Minibinder designs against the bacterial repressor AseR

Target, HTH-type transcriptional repressor AseR: MRTTGNNFSLEGGLKALAEPTRLTILALLSKYDQLCVGQLVDALGLPQAGVSQHLRVLRYQGIVKVEREGQWAYYGIVPDRVNQITKKVQDIIKGDCQISKEIIRSLETSTIKHPRHSSENRK
Starting minibinder, 85 residues: MTLEEMYEAMENMTSKEIAKFLKENAKSVSEHKGEIIKYAEEEGWSEDDAKKAIELAAYGKPNEDQAMHIANVFLEALMEYVEEN

Predicted complex (target, then binder):
Amino acid sequence: MRTTGNNFSLEGGLKALAEPTRLTILALLSKYDQLCVGQLVDALGLPQAGVSQHLRVLRYQGIVKVEREGQWAYYGIVPDRVNQITKKVQDIIKGDCQISKEIIRSLETSTIKHPRHSSENRK
Amino acid sequence: MTLEEMYEAMENMTSKEIAKFLKENAKSVSEHKGEIIKYAEEEGWSEDDAKKAIELAAYGKPNEDQAMHIANVFLEALMEYVEEN
């Protein structure tokens, strides 16, 4: 049995978001809370297989969830996962990301001439 | 036909076309019933709902909402099948 993992990577999440149709799906789900596949097919004008594949990519990365009830499958955004992805990107930019000591030491022991003077204030 | 061939045929069809296609190929659908149920369950459909969708697709007369439902069940199951095989 193949299942979606409970261990979602930042790279997987970013790759799932890096597609215009999937971003449009998320915008629609934000505005309308929950939508079924048929509503998304009608809105996007795409073949049902294509919409289902986009939803599968988002679901496997934990970005959307599905609730199945009889013949209906309702999709919605998982806000905590979206916030986790954006926060991780923000942490990197703010210098709050942990970097392996080995990478830092390799940089700090570099003998490349003509580097700018480094500040001793570290984030 | 094989499940992969079934999926490839359905990729560019509307739900109405998928429902017609599955009925026209009811023997193949029935032959693969066990696998379709297995993969539908992996995608989160209950066994009973998968069975009902298969029966309706092969032998029933689905309305528009039911055709969309059948297409959804089969596409999800067959996408999972193709990914694993």

AseR is a bacterial repressor that binds DNA through a helix-turn-helix fold. The structures and the binding outcomes on this page all come from a model; none of them was measured.

The site on the target combines two helical stretches (V37 to D42 and Q48 to Y60), a strand region running from R68 to Y75 with a loop at G70 and Q71, and the N-terminal residues M1 and R2. It is rich in positive charge, from R56, R59 and R68, with small or greasy patches at V37, G38, V41 and A49, and aromatic residues at Y60, W72 and Y75.

The starting binder met this surface mostly with its helix 4. There E76 paired with target R68, E80 and E83 paired with target R56, and L75 and M79 covered target A49 and its neighbours. From helix 2, E43 formed salt bridges with target R56 and R59, and W45, in the loop that follows, lay against target R68 and A73. Each design below was built on the incumbent, meaning the best design so far.

1. The first design carried N72L and E76L, both on helix 4. N72 made only slight contact with target V37, Q48, S52 and A73, whereas E76 formed a salt bridge with target R68 and a hydrogen bond with Y75. The pair is predicted to weaken binding severely, and the incumbent stayed. The model gave no trustworthy placement for the variant, so its new contacts can't be read. A likely reason is that leucine at 76 has no charge to offer R68, though N72L changed at the same time.

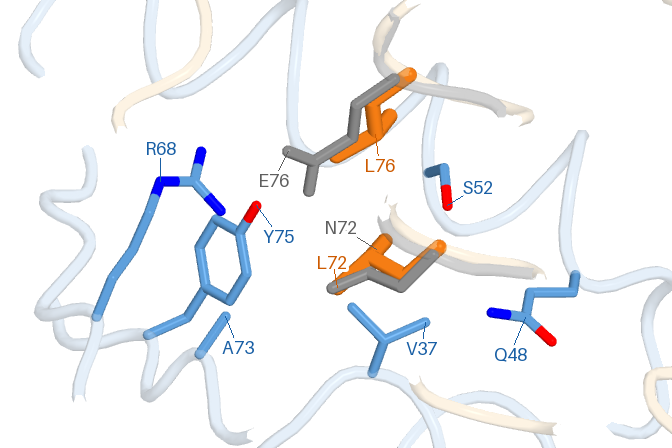
Close-up of N72L and E76L laid onto the earlier design's pose, with the old side chains in gray, the new ones in orange and target residues V37, Q48, S52, R68, A73 and Y75 in blue. Each close-up shows one of several predicted models, with close polar atoms joined by dashes; a bond that most other predictions lack is treated as absent in the text.

2. The next design combined E42P, L75E and E76K. E42, on helix 2, lightly touched target M1 and R2; L75 packed against target Q48 and A49; E76 held R68 and Y75 as before. Together the three mutations are expected to hurt binding badly, so the incumbent was unchanged. Again the modelled pose was too uncertain to interpret. Lysine at 76 would put a positive charge where the binder had faced an arginine with a negative one, which probably contributed, but the proline and the buried-side glutamate can't be ruled out.

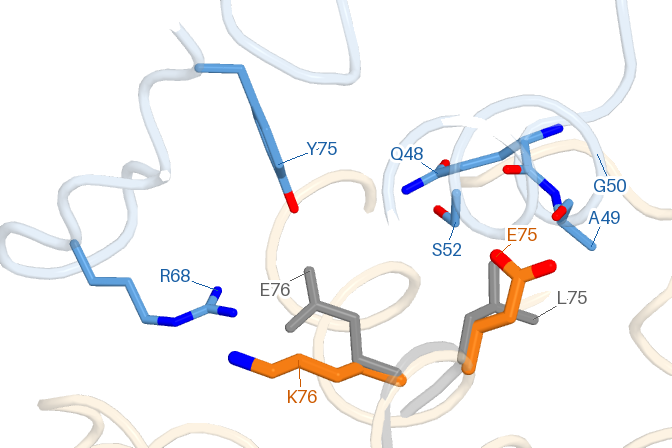
Close-up of L75E and E76K laid onto the earlier design's pose, with target residues Q48, A49, G50, S52, R68 and Y75.

3. Here Y7W and E11D on helix 1 were joined by E76A on helix 4. Y7 and E11 sat at the edge of the interface, Y7 brushing target A49 and E11 brushing P47 and A49, while E76 still paired with R68 and bonded to Y75. This design, too, is predicted to weaken binding by a wide margin, and it was dropped. No reliable pose emerged. Alanine can't replace the charge of E76, which may be the main loss, although the helix 1 mutations were not tested apart from it.

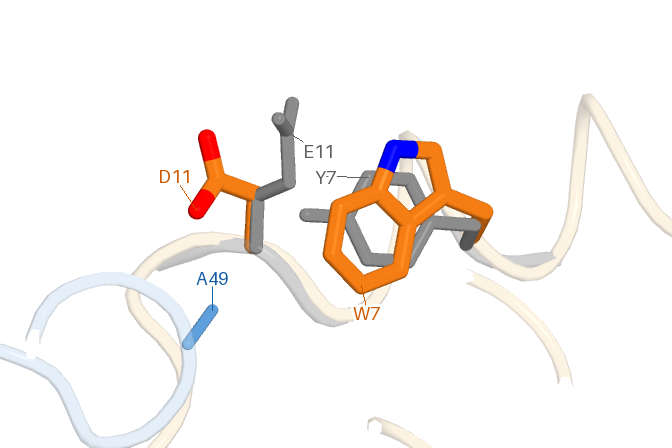
Close-up of Y7W and E11D laid onto the earlier design's pose, with target residue A49.

4. W45E and E84D came next. W45 packed on target R68 and A73 from its loop; E84, near the end of helix 4, only grazed target M1. The model expects this combination to hurt binding greatly, and the incumbent held its place. The new contacts could not be resolved. Glutamate could in principle attract R68, but it lacks the broad aromatic surface of tryptophan, and that seems the likelier cause than the modest change at 84.

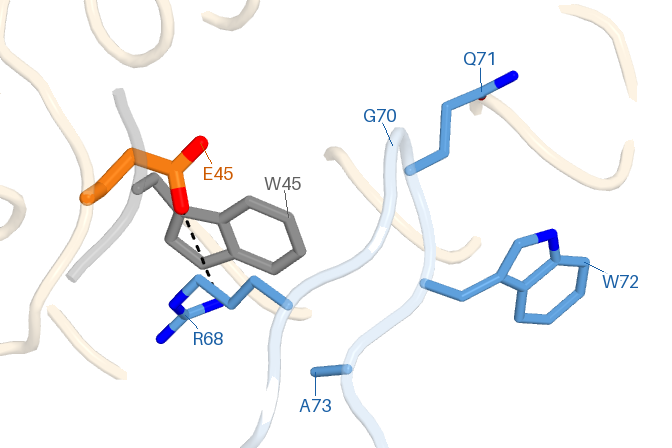
Close-up of W45E, with target residues R68, G70, Q71, W72 and A73.

5. E43R was paired with E84R. E43 was one of the busiest residues in the interface: salt bridges with target R56 and R59, a hydrogen bond with Y60, and a backbone hydrogen bond to R68. E84 again had only a faint contact with M1. Binding is predicted to weaken drastically, and the design was not kept. With no dependable pose, the inference rests on charge: arginine at 43 would repel the two arginines that glutamate had attracted. E84R also added positive charge, so its share is unknown.

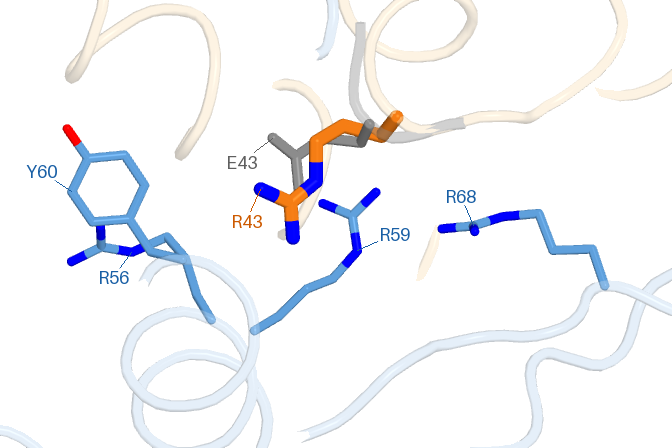
Close-up of E43R, with target residues R56, R59, Y60 and R68.

6. Three helix 4 positions changed together: M68Y, H69F and N72Q. M68 packed on target G38 and made a backbone hydrogen bond to Q48; H69 packed on target Q71 and bonded to its backbone; N72 had only weak contacts. The trio is predicted to strengthen binding, and it became the incumbent. Y68 now covered G38, V41 and Q48 and gained a hydrogen bond with D42, while Q72 packed on V37 and bonded to Y75. F69 kept its packing on Q71 but lost the hydrogen bond. The larger, still polar side chains at 68 and 72 plausibly account for the gain, which can't be divided among the three.

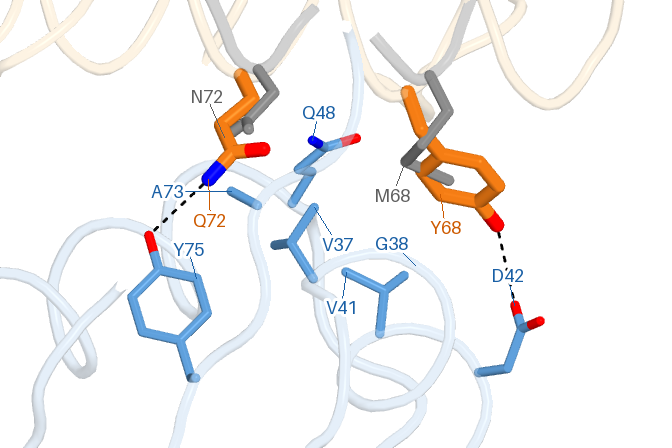
Close-up of M68Y and N72Q, with target residues V37, G38, V41, D42, Q48, A73 and Y75.

7. E11W was tested alone on helix 1, where E11 touched target P47 and A49 only lightly. Binding is expected to stay about the same, so the incumbent was retained. W11 did pack on target A49 and Q53, yet the added contact bought no predicted benefit. More surface at this edge is evidently not enough by itself.

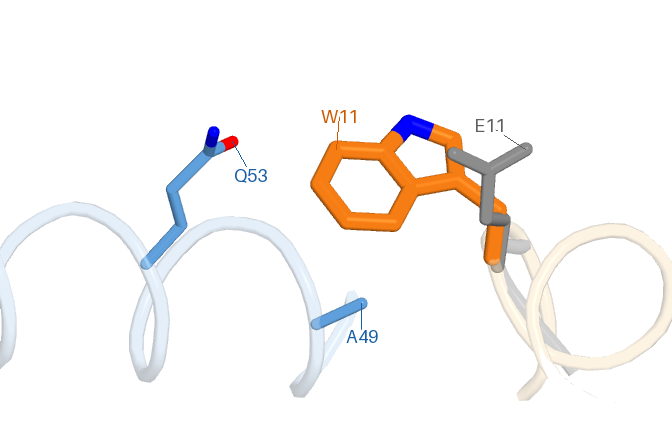
Close-up of E11W, with target residues A49 and Q53.

8. The same position was then given a polar, uncharged side chain of similar size, E11Q, again as a single mutation. This one is predicted to strengthen binding, and it was carried forward into the incumbent. Q11 brushed P47 and A49 just as E11 had, and M79 elsewhere lost its packing on A49. The contacts therefore don't explain the gain; removing a negative charge is the obvious chemical difference, but how it helps is unclear.

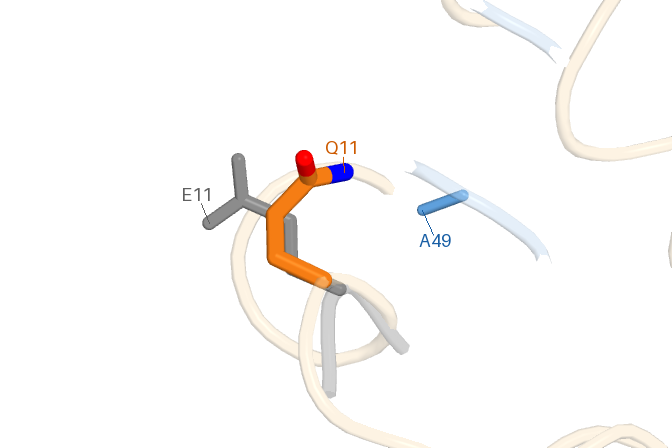
Close-up of E11Q, with target residue A49.

9. N12L and G44L placed leucines in two loops. N12 barely met target P47, and G44 sat lightly against target R68. The design is predicted to weaken binding, and the incumbent stayed. L12 did no more than N12 had, while L44 packed on target R59 and V66 and made a backbone hydrogen bond to R68. Neighbours shifted: E43 lost its backbone bond to R68, and W45 lost its packing on Q71. The bulk of leucine in place of glycine may have disturbed this loop, at a cost greater than its own new contacts repaid.

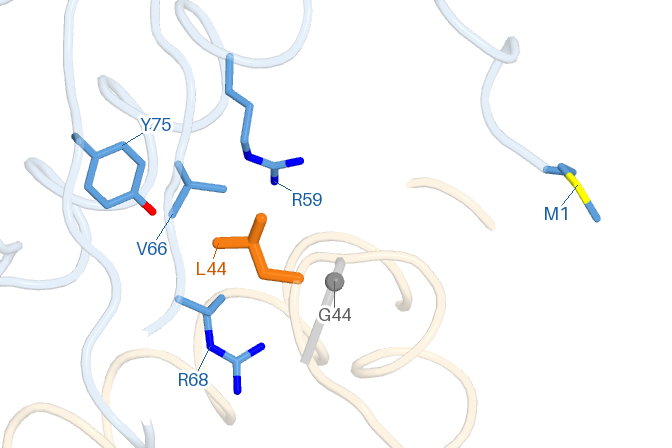
Close-up of G44L, with target residues M1, R59, V66, R68 and Y75.

10. W45D and D49L changed the loop tryptophan and a nearby helix 3 residue. W45 packed on target R68, Q71 and A73, and D49 packed on G70. The pair is expected to hurt binding severely, and was set aside. This time the pose could be read: D45 formed a salt bridge with R68, and L49 packed on G70 and Q71. A small acid, even one paired with R68, apparently does not make up for the lost aromatic surface, though D49L may have played a part.

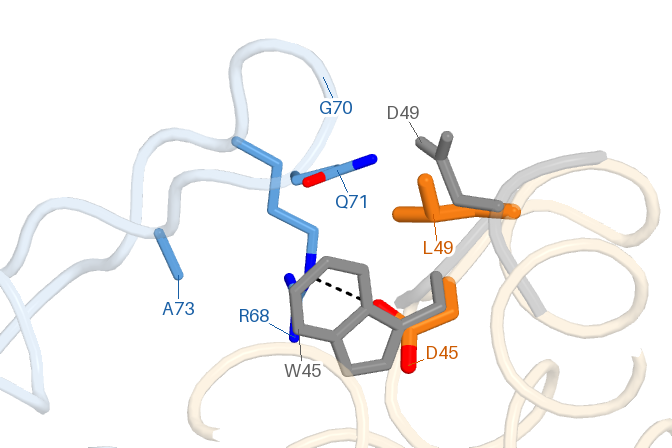
Close-up of W45D and D49L, with target residues R68, G70, Q71 and A73.

11. F69Y and E83D were two conservative mutations on helix 4. F69 packed on target Q71, and E83 formed a salt bridge with target R56. Together they are predicted to strengthen binding, and they entered the incumbent. Y69 still packed on Q71 and D83 still paired with R56, so the listed contacts give no reason for the improvement, nor do they show which mutation supplied it.

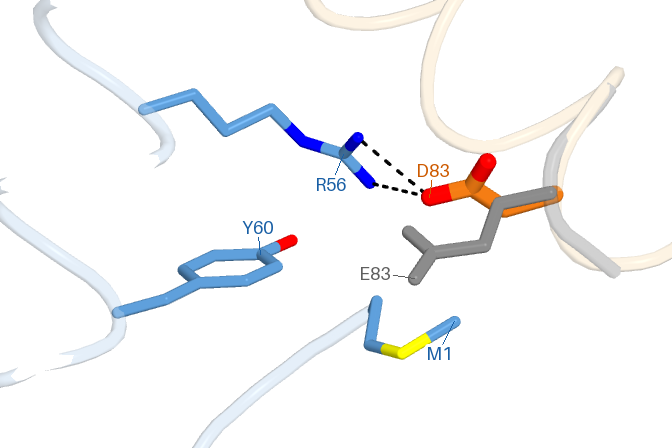
Close-up of E83D, with target residues M1, R56 and Y60.

12. Methionine was placed at two sites, N12M and Y69M. N12 had slight contact with target P47, and Y69 packed on Q71. Binding is predicted to weaken, leaving the incumbent as it was. On paper the interface grew: M12 packed on P47, M69 reached both Q71 and W72, and Q72 gained a hydrogen bond with Q48. Contacts alone can't account for the drop, although the loss of an aromatic ring at 69 is one candidate.

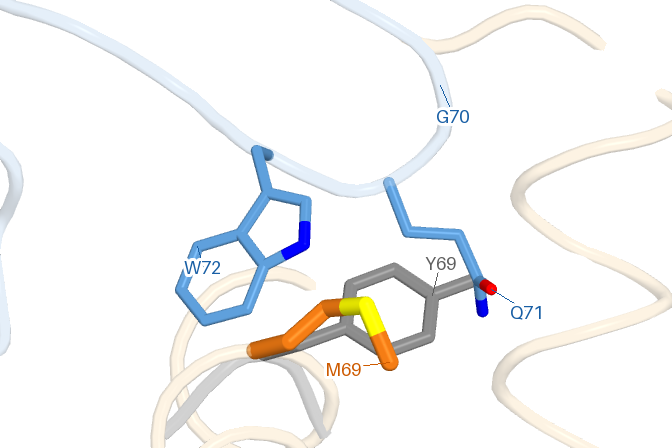
Close-up of Y69M, with target residues G70, Q71 and W72.

13. K52F, D65N and Y69F were combined. K52, on helix 3, had no lasting contact with the target; D65 packed on target W72; Y69 packed on Q71. The result is expected to hurt binding very strongly, and the design was rejected. No usable pose was returned. Phenylalanine at 69 had already served in an earlier incumbent, so suspicion falls more on K52F or D65N, but nothing here separates them.

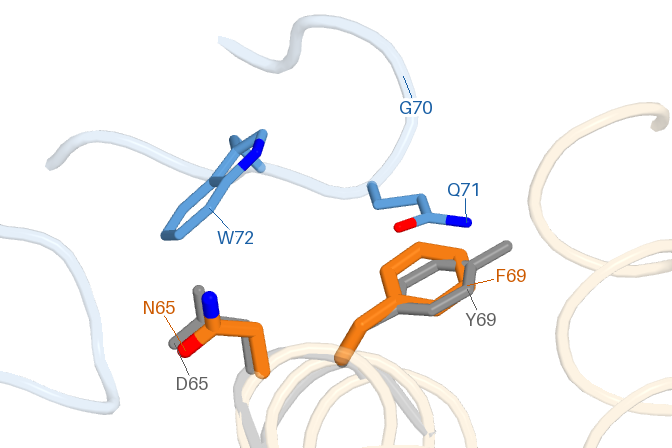
Close-up of D65N and Y69F laid onto the earlier design's pose, with target residues G70, Q71 and W72.

14. E42K was introduced with Q72N and D83E, the last two restoring residues of the starting binder. E42 made a backbone hydrogen bond to target R2, Q72 packed on V37 and bonded to Y75, and D83 paired with R56. The set is predicted to weaken binding, so the incumbent remained. K42 lost steady contact with the target, N72 kept V37 but not the bond to Y75, and E83 retained its salt bridge. The shorter asparagine may fall short of what glutamine reached, but the three effects are mixed.

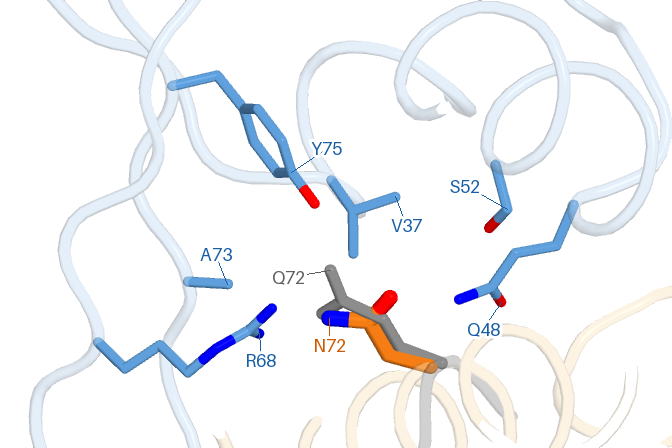
Close-up of Q72N, with target residues V37, Q48, S52, R68, A73 and Y75.

15. E76M tested position 76 on its own. E76 still formed the salt bridge with target R68 and the hydrogen bond with Y75. The mutation is predicted to weaken binding, and was not adopted. M76 packed on target R56 instead, and Q72 picked up hydrogen bonds with Q48 and S52, while W45 lost its packing on Q71 and A73. An uncharged side chain can't pair with R68, and here no other mutation shares the blame.

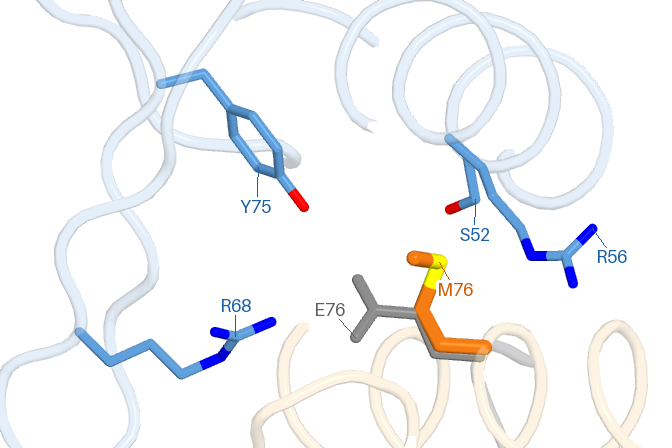
Close-up of E76M, with target residues S52, R56, R68 and Y75.

16. Q11M, Y68I and Q72R revisited three positions. Q11 had light contact with target P47 and A49; Y68 packed on G38 and V41, with hydrogen bonds to D42 and, through its backbone, Q48; Q72 packed on V37 and bonded to Y75. Taken together they are predicted to weaken binding profoundly, and the incumbent stood. The pose was not reliable. Isoleucine has no polar group to keep the bond with D42, which is a plausible part of the loss, but not a proven one.

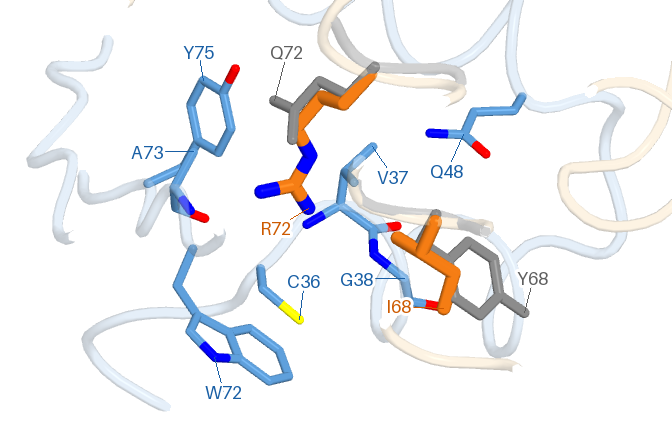
Close-up of Y68I and Q72R laid onto the earlier design's pose, with target residues C36, V37, G38, Q48, W72, A73 and Y75.

The overall best was the design from paragraph 11, which differs from the start by E11Q, M68Y, H69Y, N72Q and E83D. Its binding is predicted to be far stronger than that of the starting binder.

Final minibinder: MTLEEMYEAMQNMTSKEIAKFLKENAKSVSEHKGEIIKYAEEEGWSEDDAKKAIELAAYGKPNEDQAYYIAQVFLEALMEYVDEN

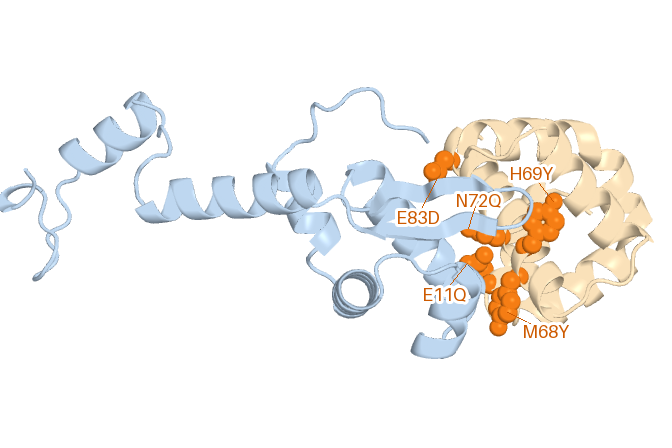
The whole final complex, with the target in pale blue, the binder in pale orange and the side chains that differ from the start as orange spheres.

What this target wants from a binder, as far as the predictions go, is negative charge facing its arginines. Position 76 is the best supported case: methionine alone was predicted to hurt, and leucine, lysine and alanine all appeared in designs that did much worse. E43, facing R56 and R59, looks similar, but its one test came with E84R. Position 83 favors an acid that pairs with R56; aspartate was in the better designs, though never tested alone.

Position 45 favors a broad aromatic side chain over R68, Q71 and A73, since both acids tried there came with large predicted losses, each alongside a second mutation. At 68, tyrosine combines packing on G38 and V41 with a bond to D42. At 72, glutamine suits V37 and Y75 better than the leucine, asparagine or arginine tried, again only in combinations. Position 69 seems to favor an aromatic ring against Q71, with tyrosine the current choice. At 11, glutamine was predicted to help by itself, while tryptophan added contact without benefit.

The predictions advise against positive or greasy replacements for the acids that meet arginines, and against bulk in the loop at 44, where the evidence is weaker. They also warn against counting contacts: several designs gained some and were still predicted to bind less well.